Designing a minibinder against a bacterial SCP2 domain protein

The target was a bacterial protein containing an SCP2 sterol-binding domain, and the sequence used may represent just one domain of it.

Target sequence: MEPEVFTAPWAEAWCAELNASAAYREAAARWEGALVLVMQADPAMGIADPRSLYLDLHHGECRLARPATTDDTGAAPFVLEATPAVWKRVLEGRLDPLLGLMTGKVRLSRGSLAKLTPQVQAAKELVRSAARLATTFPPGWQT

Starting binder, a 64-residue minibinder: DEEEEEEEEDDENETADELIQKMFRNFRRAVRRGAFTRSERRPYFSLLIAKARELIREARRAAQ

Predicted starting complex, target first:
């Protein structure tokens, strides 16, 4: 069965996809720092509770991906938050992640926007890897 | 595509002009809050300008 978006199996699949991507490895070769990604609750889209993922990204590799703990969120140098509708558009290629950050649609609740902007290509490849995953979406996702 | 729009941070049907206004408004807020040193501000601003030009170009192609 295809894993549901922003769940533990989905995070593990994303991590494997990143490690198989020469494009991501090249673009993110100098990146250091874990990311926590937060999908806010939106019951209308089938997301009853927030979903948070921790990605341990290091020099073009994903060393670990899992649901974020409170300790992960407190320790990660970057925390990115958005609604399910925004994450949907990012994953569908309908919203450039850089534009999402620049407009505030993706909120950087921890970390420095200035440190992320030199990593534009890495961010694009990160998202492209997720978009290639075989993914199950909740019933309300398409509304 | 003529769907009704949500009046929130996320509006799929925003025009290029609306997106550009949001980008620069968000940037001015970030500058006011001290999110950029002086040396960091200029490269980020250059990216904003480049993205704005891209959005305008895309909007003009869609109108043809």
């Amino acid at each position: 069965m295809e894993p549901e978006v922003f769940t533990a199996p989905w995070a593990e699949a994303w991590c494997a996809e990143l490690n198989a991507s020469a494009a991501y490895r090249e673009a993110a070769a100098r990146w250091e720092g874990a990311l926590v990604l937060v999908m806010q609750a939106d019951p209308a889209m089938g997301i009853a509770d927030p979903r948070s993922l921790y990605l341990d990204l290091h020099h073009g590799e994903c060393r670990l991906a899992r649901p974020a703990t409170t300790d992960d969120t407190g320790a990660a140098p970057f925390v990115l938050e958005a609604t399910p509708a925004v994450w949907k558009r990012v994953l569908e290629g309908r919203l450039d992640p850089l534009l999402g950050l620049m407009t505030g649609k993706v909120r950087l609740s921890r970390g420095s926007l200035a440190k992320l902007t030199p990593q534009v290509q890495a961010a694009k490849e990160l998202v492209r890897s997720a978009a290639r995953l075989a993914t199950t979406f909740p019933p309300g996702w398409q509304t | 595509d003529e769907e009704e729009e949500e009046e929130e941070e996320d509006d799929e049907n925003e025009t290029a002009d609306e997106l550009i206004q949001k980008m620069f408004r968000n940037f001015r807020r970030a500058v006011r809050r001290g999110a950029f040193t002086r040396s960091e501000r200029r490269p980020y601003f250059s990216l904003l300008i480049a993205k704005a030009r891209e959005l305008i170009r895309e909007a003009r192609r869609a109108a043809q």

The site on the target combined helices and loops. It offered nonpolar side chains at Leu99, Met102, Leu113 and Ala114, along with Thr103 and Thr117, and charges at Arg89, Arg94, Asp96 and Lys105. The binder began with an acidic loop, which faced the basic residues, and continued into two helices that lay across the more nonpolar surface.

All structures and binding outcomes here were computed, and none was measured. Each candidate was made from the best design so far, called the working design, and was compared with it.

The first candidate changed binder Leu19 to Lys and Asn26 to Val, and the calculation strongly disfavored it. Both positions lay in the first helix. Leu19 had only grazed target Leu99, Thr103 and Lys105, while Asn26 had hydrogen bonded to the backbone of target Met102 and rested against Thr103. The candidate could not be placed reliably on the target. A valine side chain cannot form that hydrogen bond, and a new lysine might repel target Lys105, so either edit could have been responsible.

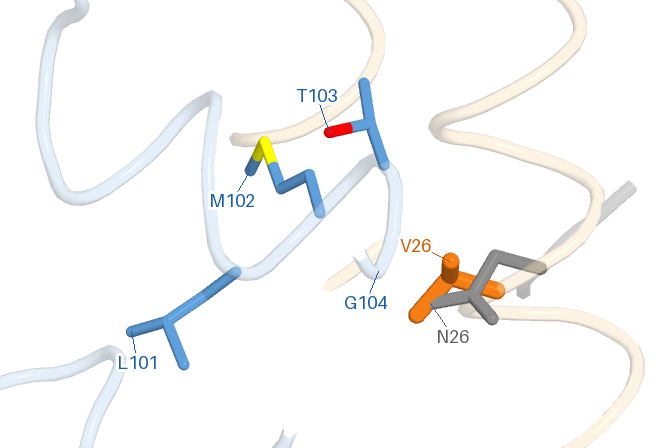
Binder Asn26 to Val beside target Leu101, Met102, Thr103 and Gly104, with the old side chain gray, the new one orange and target residues blue. These views use one predicted model apiece and draw its polar contacts as dashes; the text counts only contacts that most of the models share.

Changing binder Asp10 to Glu together with Leu19 to Asn was expected to hurt badly. In the acidic loop, Asp10 had touched target Val86 and formed salt bridges with Arg89 and Lys105. No dependable bound arrangement emerged after the edits. Glutamate keeps the charge but carries it farther out, and asparagine makes a nonpolar helix position polar. Leu19 had now changed in two disfavored candidates, which suggested a role for it, though neither isolated one.

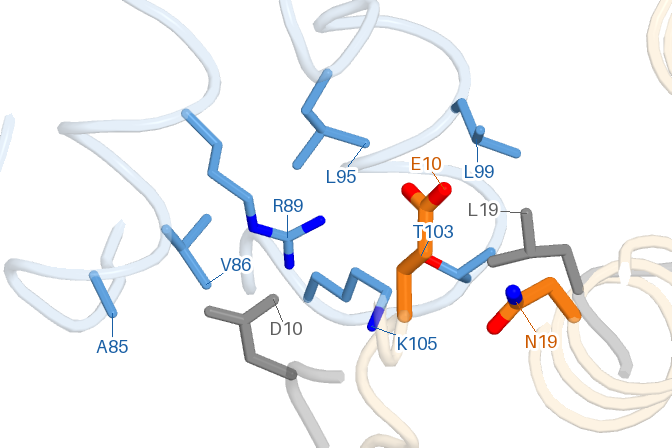
Binder Asp10 to Glu and Leu19 to Asn, with target residues including Val86, Arg89, Leu99 and Lys105.

Tyr44 to Glu, in the binder's second helix, was heavily disfavored. The tyrosine had lain against target Met102, Leu113 and Thr117, whereas the glutamate version had no convincing placement. Burying a carboxylate without a positive partner is costly, which probably made it a poor match for this largely nonpolar patch.

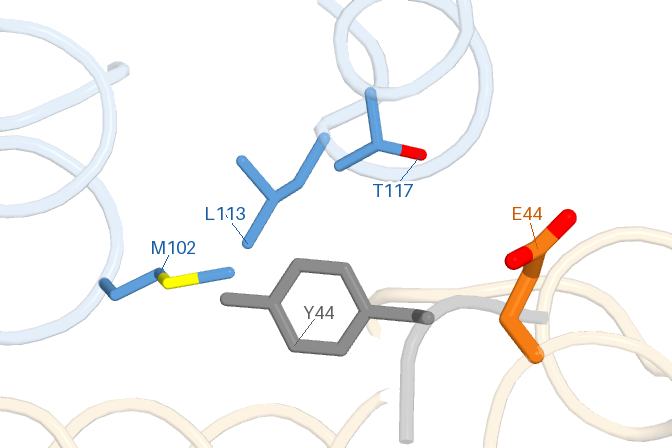
Binder Tyr44 to Glu near target Met102, Leu113 and Thr117.

Binder Tyr44 to Val was expected to help, and this candidate became the working design. Of the tyrosine's partners, valine kept only target Thr117. Elsewhere, binder Phe27 came against target Met102 and binder Lys51 shifted its packing from target Met102 to Asp96, while binder Glu40 and Leu47 lost touch with target Ala114 and Thr117, respectively. A compact nonpolar side chain may have let the helices settle differently, so that a residue touching less of the target could still improve the whole.

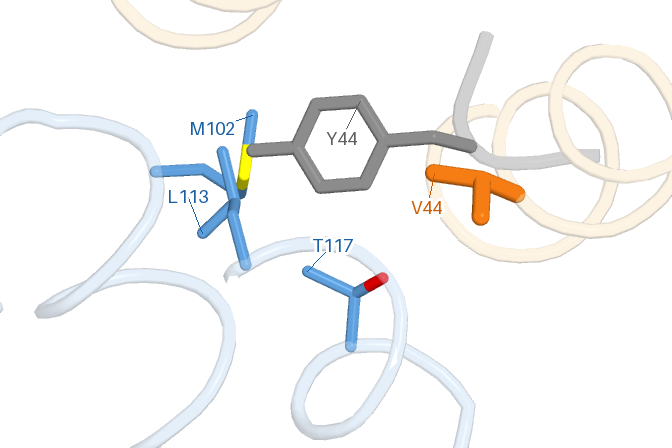
Binder Tyr44 to Val with target Met102, Leu113 and Thr117.

The next candidate shortened binder Glu7 to Asp and was disfavored by the calculation. Neither side chain held a lasting contact with the target. Nearby, however, binder Asp10 lost its salt bridges to target Arg89 and Lys105, as binder Asp11 paired with Lys105. Binder Glu40 also regained target Ala114. The edit seemed to act indirectly, by changing how the acidic loop presented its charges.

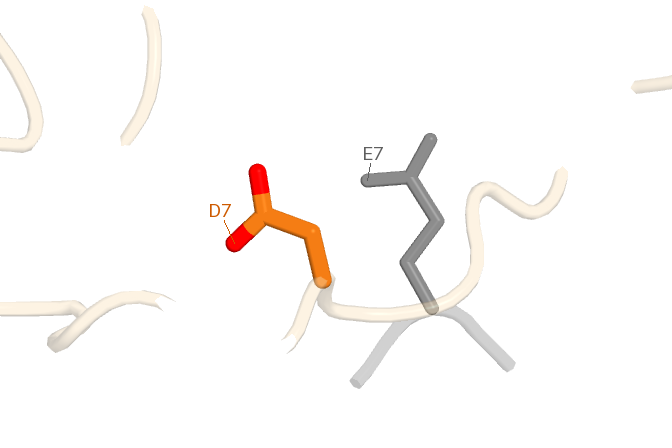
Binder Glu7 to Asp, with no target residue near enough to be drawn.

Binder Glu14 to Tyr and Phe36 to Met, made together, were expected to hurt a great deal. Glu14 had formed a salt bridge with target Lys105, and Phe36, in the loop between the helices, had leaned on target Leu113 and Ala114. The resulting complex was too uncertain for new contacts to be read. One edit removed a charge and the other exchanged a rigid ring for a flexible chain, and their effects could not be separated.

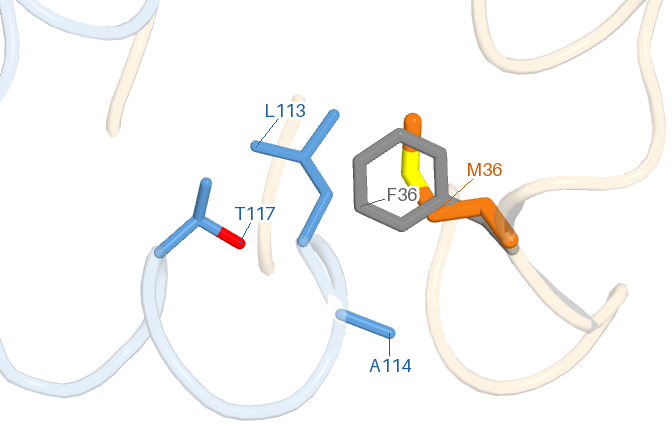
Binder Phe36 to Met beside target Leu113, Ala114 and Thr117.

Enlarging binder Phe36 to Trp left the prediction essentially unchanged, so the working design kept phenylalanine. Tryptophan held on to target Ala114 and traded the Leu113 contact for a hydrogen bond to Ser112. Binder Asp10, Glu40 and Val44 gained packing against target Arg89, Ala114 and Leu113, respectively, while binder Phe27 and Lys51 lost theirs against target Met102 and Asp96. There appeared to be room for a larger aromatic ring, with gains and losses roughly cancelling.

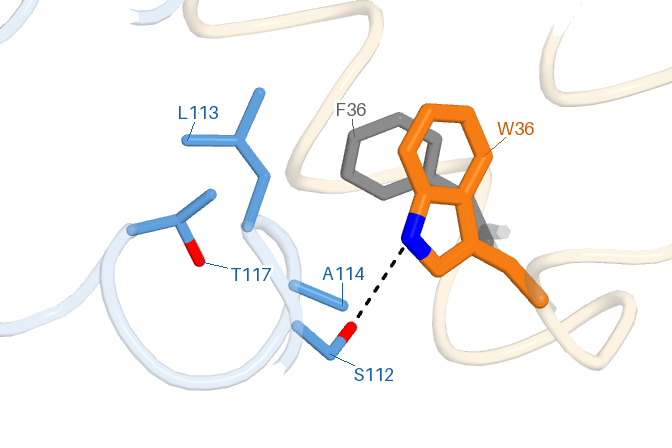
Binder Phe36 to Trp among target Ser112, Leu113, Ala114 and Thr117.

Pairing binder Glu9 to Gly with Leu47 to Ala gave a strongly disfavored candidate. In the working design, Glu9 in the loop had no persistent target partner, and Leu47 in the second helix touched target Val120. With both trimmed, the binder's position became uncertain. Glycine can loosen a loop and alanine offers less nonpolar surface, but this candidate alone could not show which mattered.

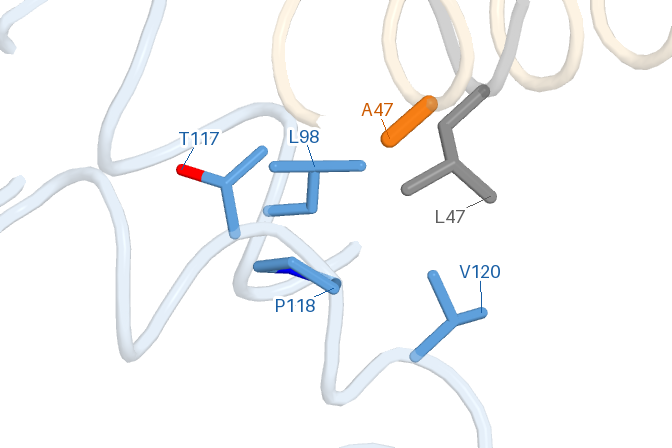
Binder Leu47 to Ala near target Leu98, Thr117, Pro118 and Val120.

Reducing binder Val44 to Ala was expected to hurt severely. Valine had contacted target Thr117, and with alanine no trustworthy complex was predicted. Taken with tyrosine and glutamate, this suggested that the position suited a nonpolar side chain of moderate size: tyrosine was workable but perhaps bulky, glutamate too polar, and alanine too small.

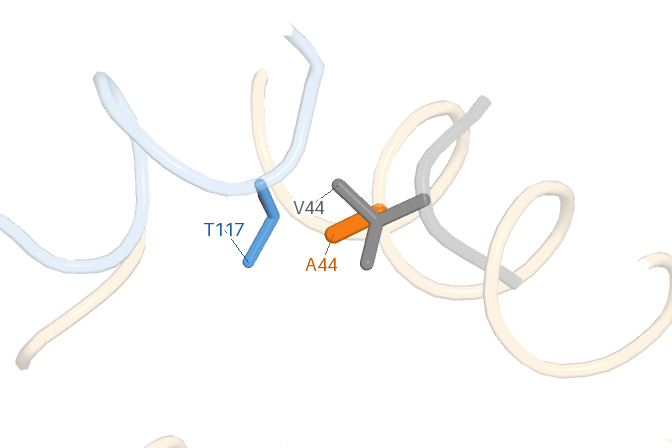
Binder Val44 to Ala next to target Thr117.

Binder Glu9 to Gly was then tried alone and made no appreciable difference to the calculation, so it was not kept. Neither residue engaged the target steadily. The earlier setback with Leu47 to Ala therefore seemed to come from that edit, or from the combination, rather than from the glycine by itself.

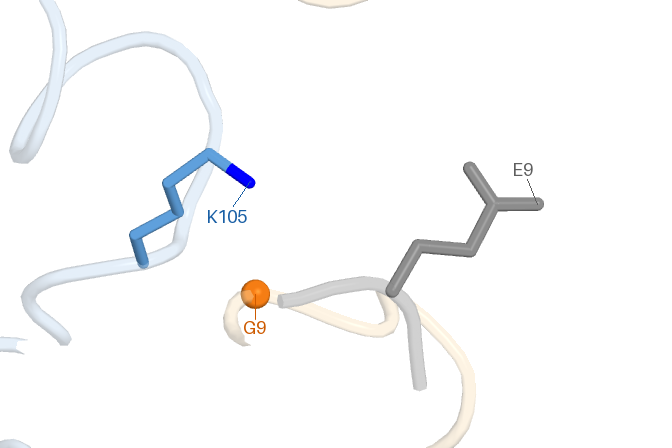
Binder Glu9 to Gly with target Lys105.

With binder Asp10 changed to Phe, the candidate was sharply disfavored. Aspartate had touched target Val86 and paired its charge with Arg89 and Lys105. Phenylalanine lay against those same basic residues but could not form salt bridges. Filling the space was apparently no substitute for complementing the charge.

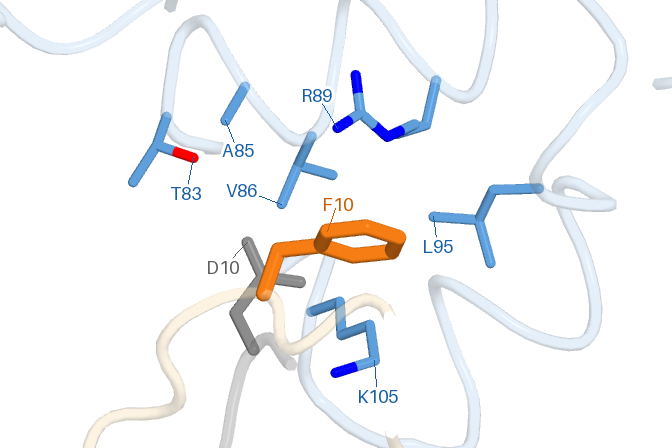
Binder Asp10 to Phe, with target residues including Val86, Arg89 and Lys105.

Binder Asn26 to Leu was expected to hurt greatly. In the working design, the asparagine hydrogen bonded to the backbone of target Met102 and Thr103, and the leucine version found no reliable seat. Leucine is similar in shape but has no amide. This single edit thus pointed to polar contact with the target's backbone as the likely job of Asn26.

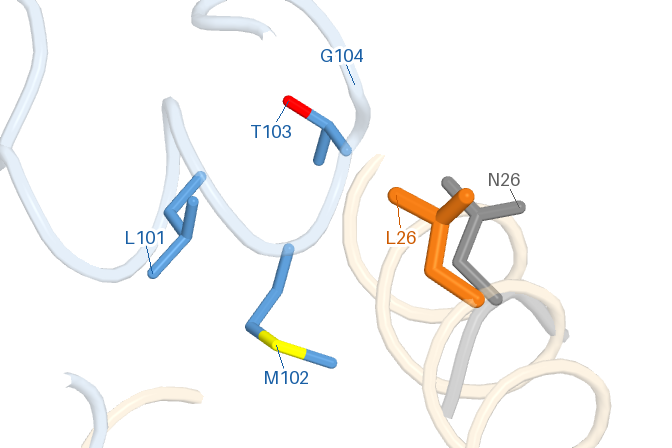
Binder Asn26 to Leu beside target Leu101, Met102, Thr103 and Gly104.

In the binder's first helix, Ala30 to Ile was disfavored by a wide margin. Alanine had only brushed target Leu113, while isoleucine made fuller contact with it, and binder Glu40 regained target Ala114. These added contacts did not explain the result. Crowding, or isoleucine's weaker preference for helices, might have contributed.

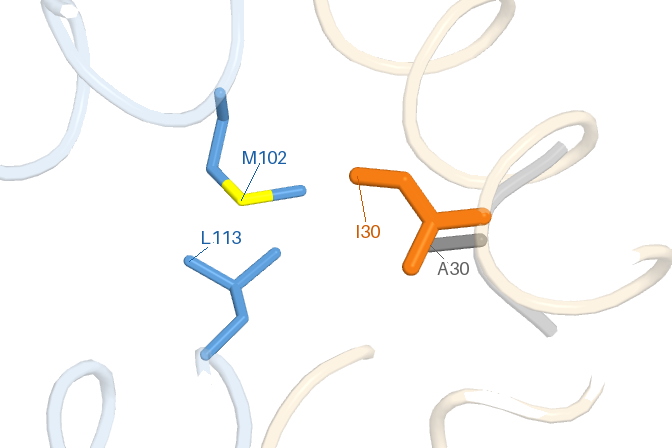
Binder Ala30 to Ile near target Met102 and Leu113.

Another candidate changed binder Asn26 to Pro, which the calculation strongly disfavored. The asparagine had hydrogen bonded to the target's backbone, and its replacement yielded no credible complex. Like valine and leucine, proline lacks the side-chain amide, and it may also have distorted the first helix.

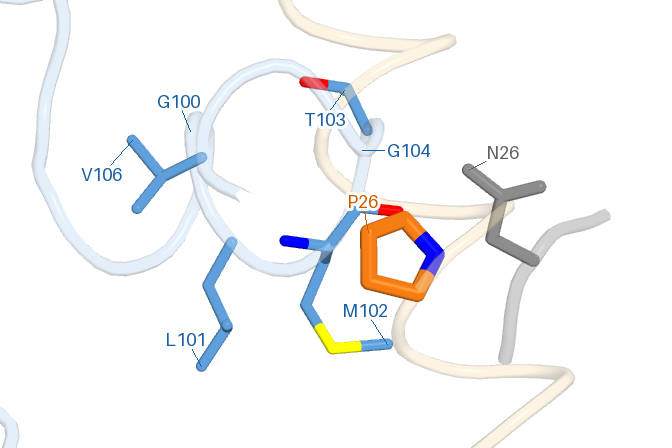
Binder Asn26 to Pro, with target Gly100 through Gly104 and Val106.

Ala35 to Asn, in the loop joining the binder's helices, was expected to hurt. Alanine had made glancing contact with target Leu113 and Ala114, whereas asparagine had no steady partner, although binder Glu40 again reached Ala114. Such small contact changes explained little, and the larger polar residue may simply have suited the loop less well.

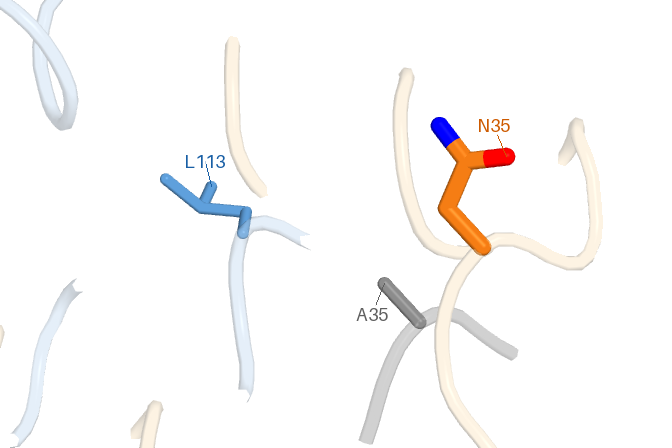
Binder Ala35 to Asn with target Leu113.

Binder Leu47 to Ala combined with Leu48 to Val was favored by the calculation, and both edits entered the working design. In the second helix, position 47 moved its contact from target Val120 to Thr117, while position 48 kept target Met102 and gave up Leu98. In the first helix, binder Met23 gained packing against target Thr103, and Asn26 against Met102 and Thr103, though Asn26 lost its hydrogen bond to the Thr103 backbone. Binder Phe27 and Val44 parted from target Met102 and Thr117, respectively.

Shrinking these neighbors together may have let both helices reseat. Leu47 to Ala had also appeared in a strongly disfavored candidate, and Leu48 to Val was never tried alone, so the gain could be assigned only to the pair.

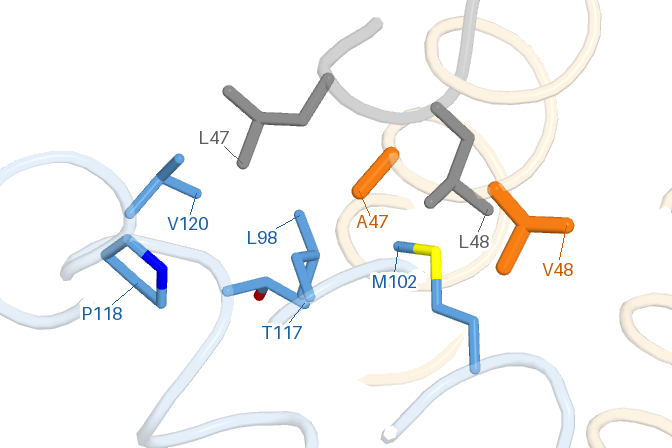
Binder Leu47 to Ala and Leu48 to Val, with target Leu98, Met102, Thr117, Pro118 and Val120.

The best design overall carried Tyr44 to Val, Leu47 to Ala and Leu48 to Val. The calculation strongly favored it over the start and predicted its interface with confidence.

Final sequence: DEEEEEEEEDDENETADELIQKMFRNFRRAVRRGAFTRSERRPVFSAVIAKARELIREARRAAQ

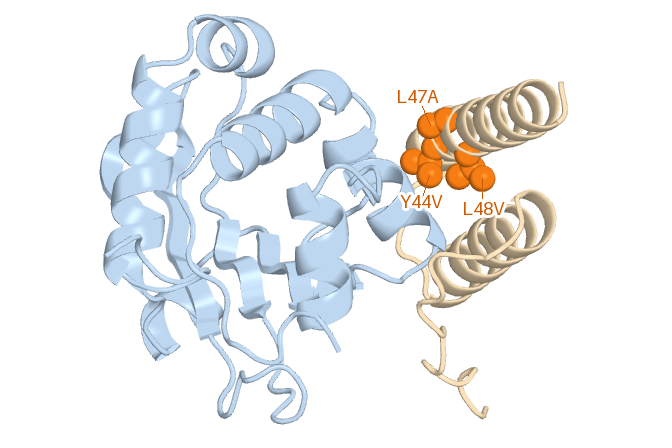
The whole final complex, with the target pale blue, the binder pale orange and the side chains changed from the start as orange spheres.

For this target, the predictions favored an acidic loop facing the basic residues. Binder Asp10 paired with target Arg89 and Lys105, binder Glu12 with target Arg94, and binder Glu14 with target Lys105, with the most direct evidence supporting Asp10. They also favored asparagine at binder position 26, finally hydrogen bonded to the backbone of target Leu101 and Met102, and accepted either phenylalanine or tryptophan at binder position 36 beside target Ala114.

Along the binder's second helix, the predictions favored compact nonpolar side chains: Val44, with Ala47 and Val48 as a pair, meeting target Ala114, Thr117 and Met102. Binder Met23 and Leu55 covered target Leu99, and binder Lys51 paired with target Asp96, though these positions were never varied. The calculation argued against an aromatic in place of binder Asp10, loss of the amide at 26, glutamate or alanine at 44, isoleucine at 30 and, less strongly, aspartate at 7 or asparagine at 35.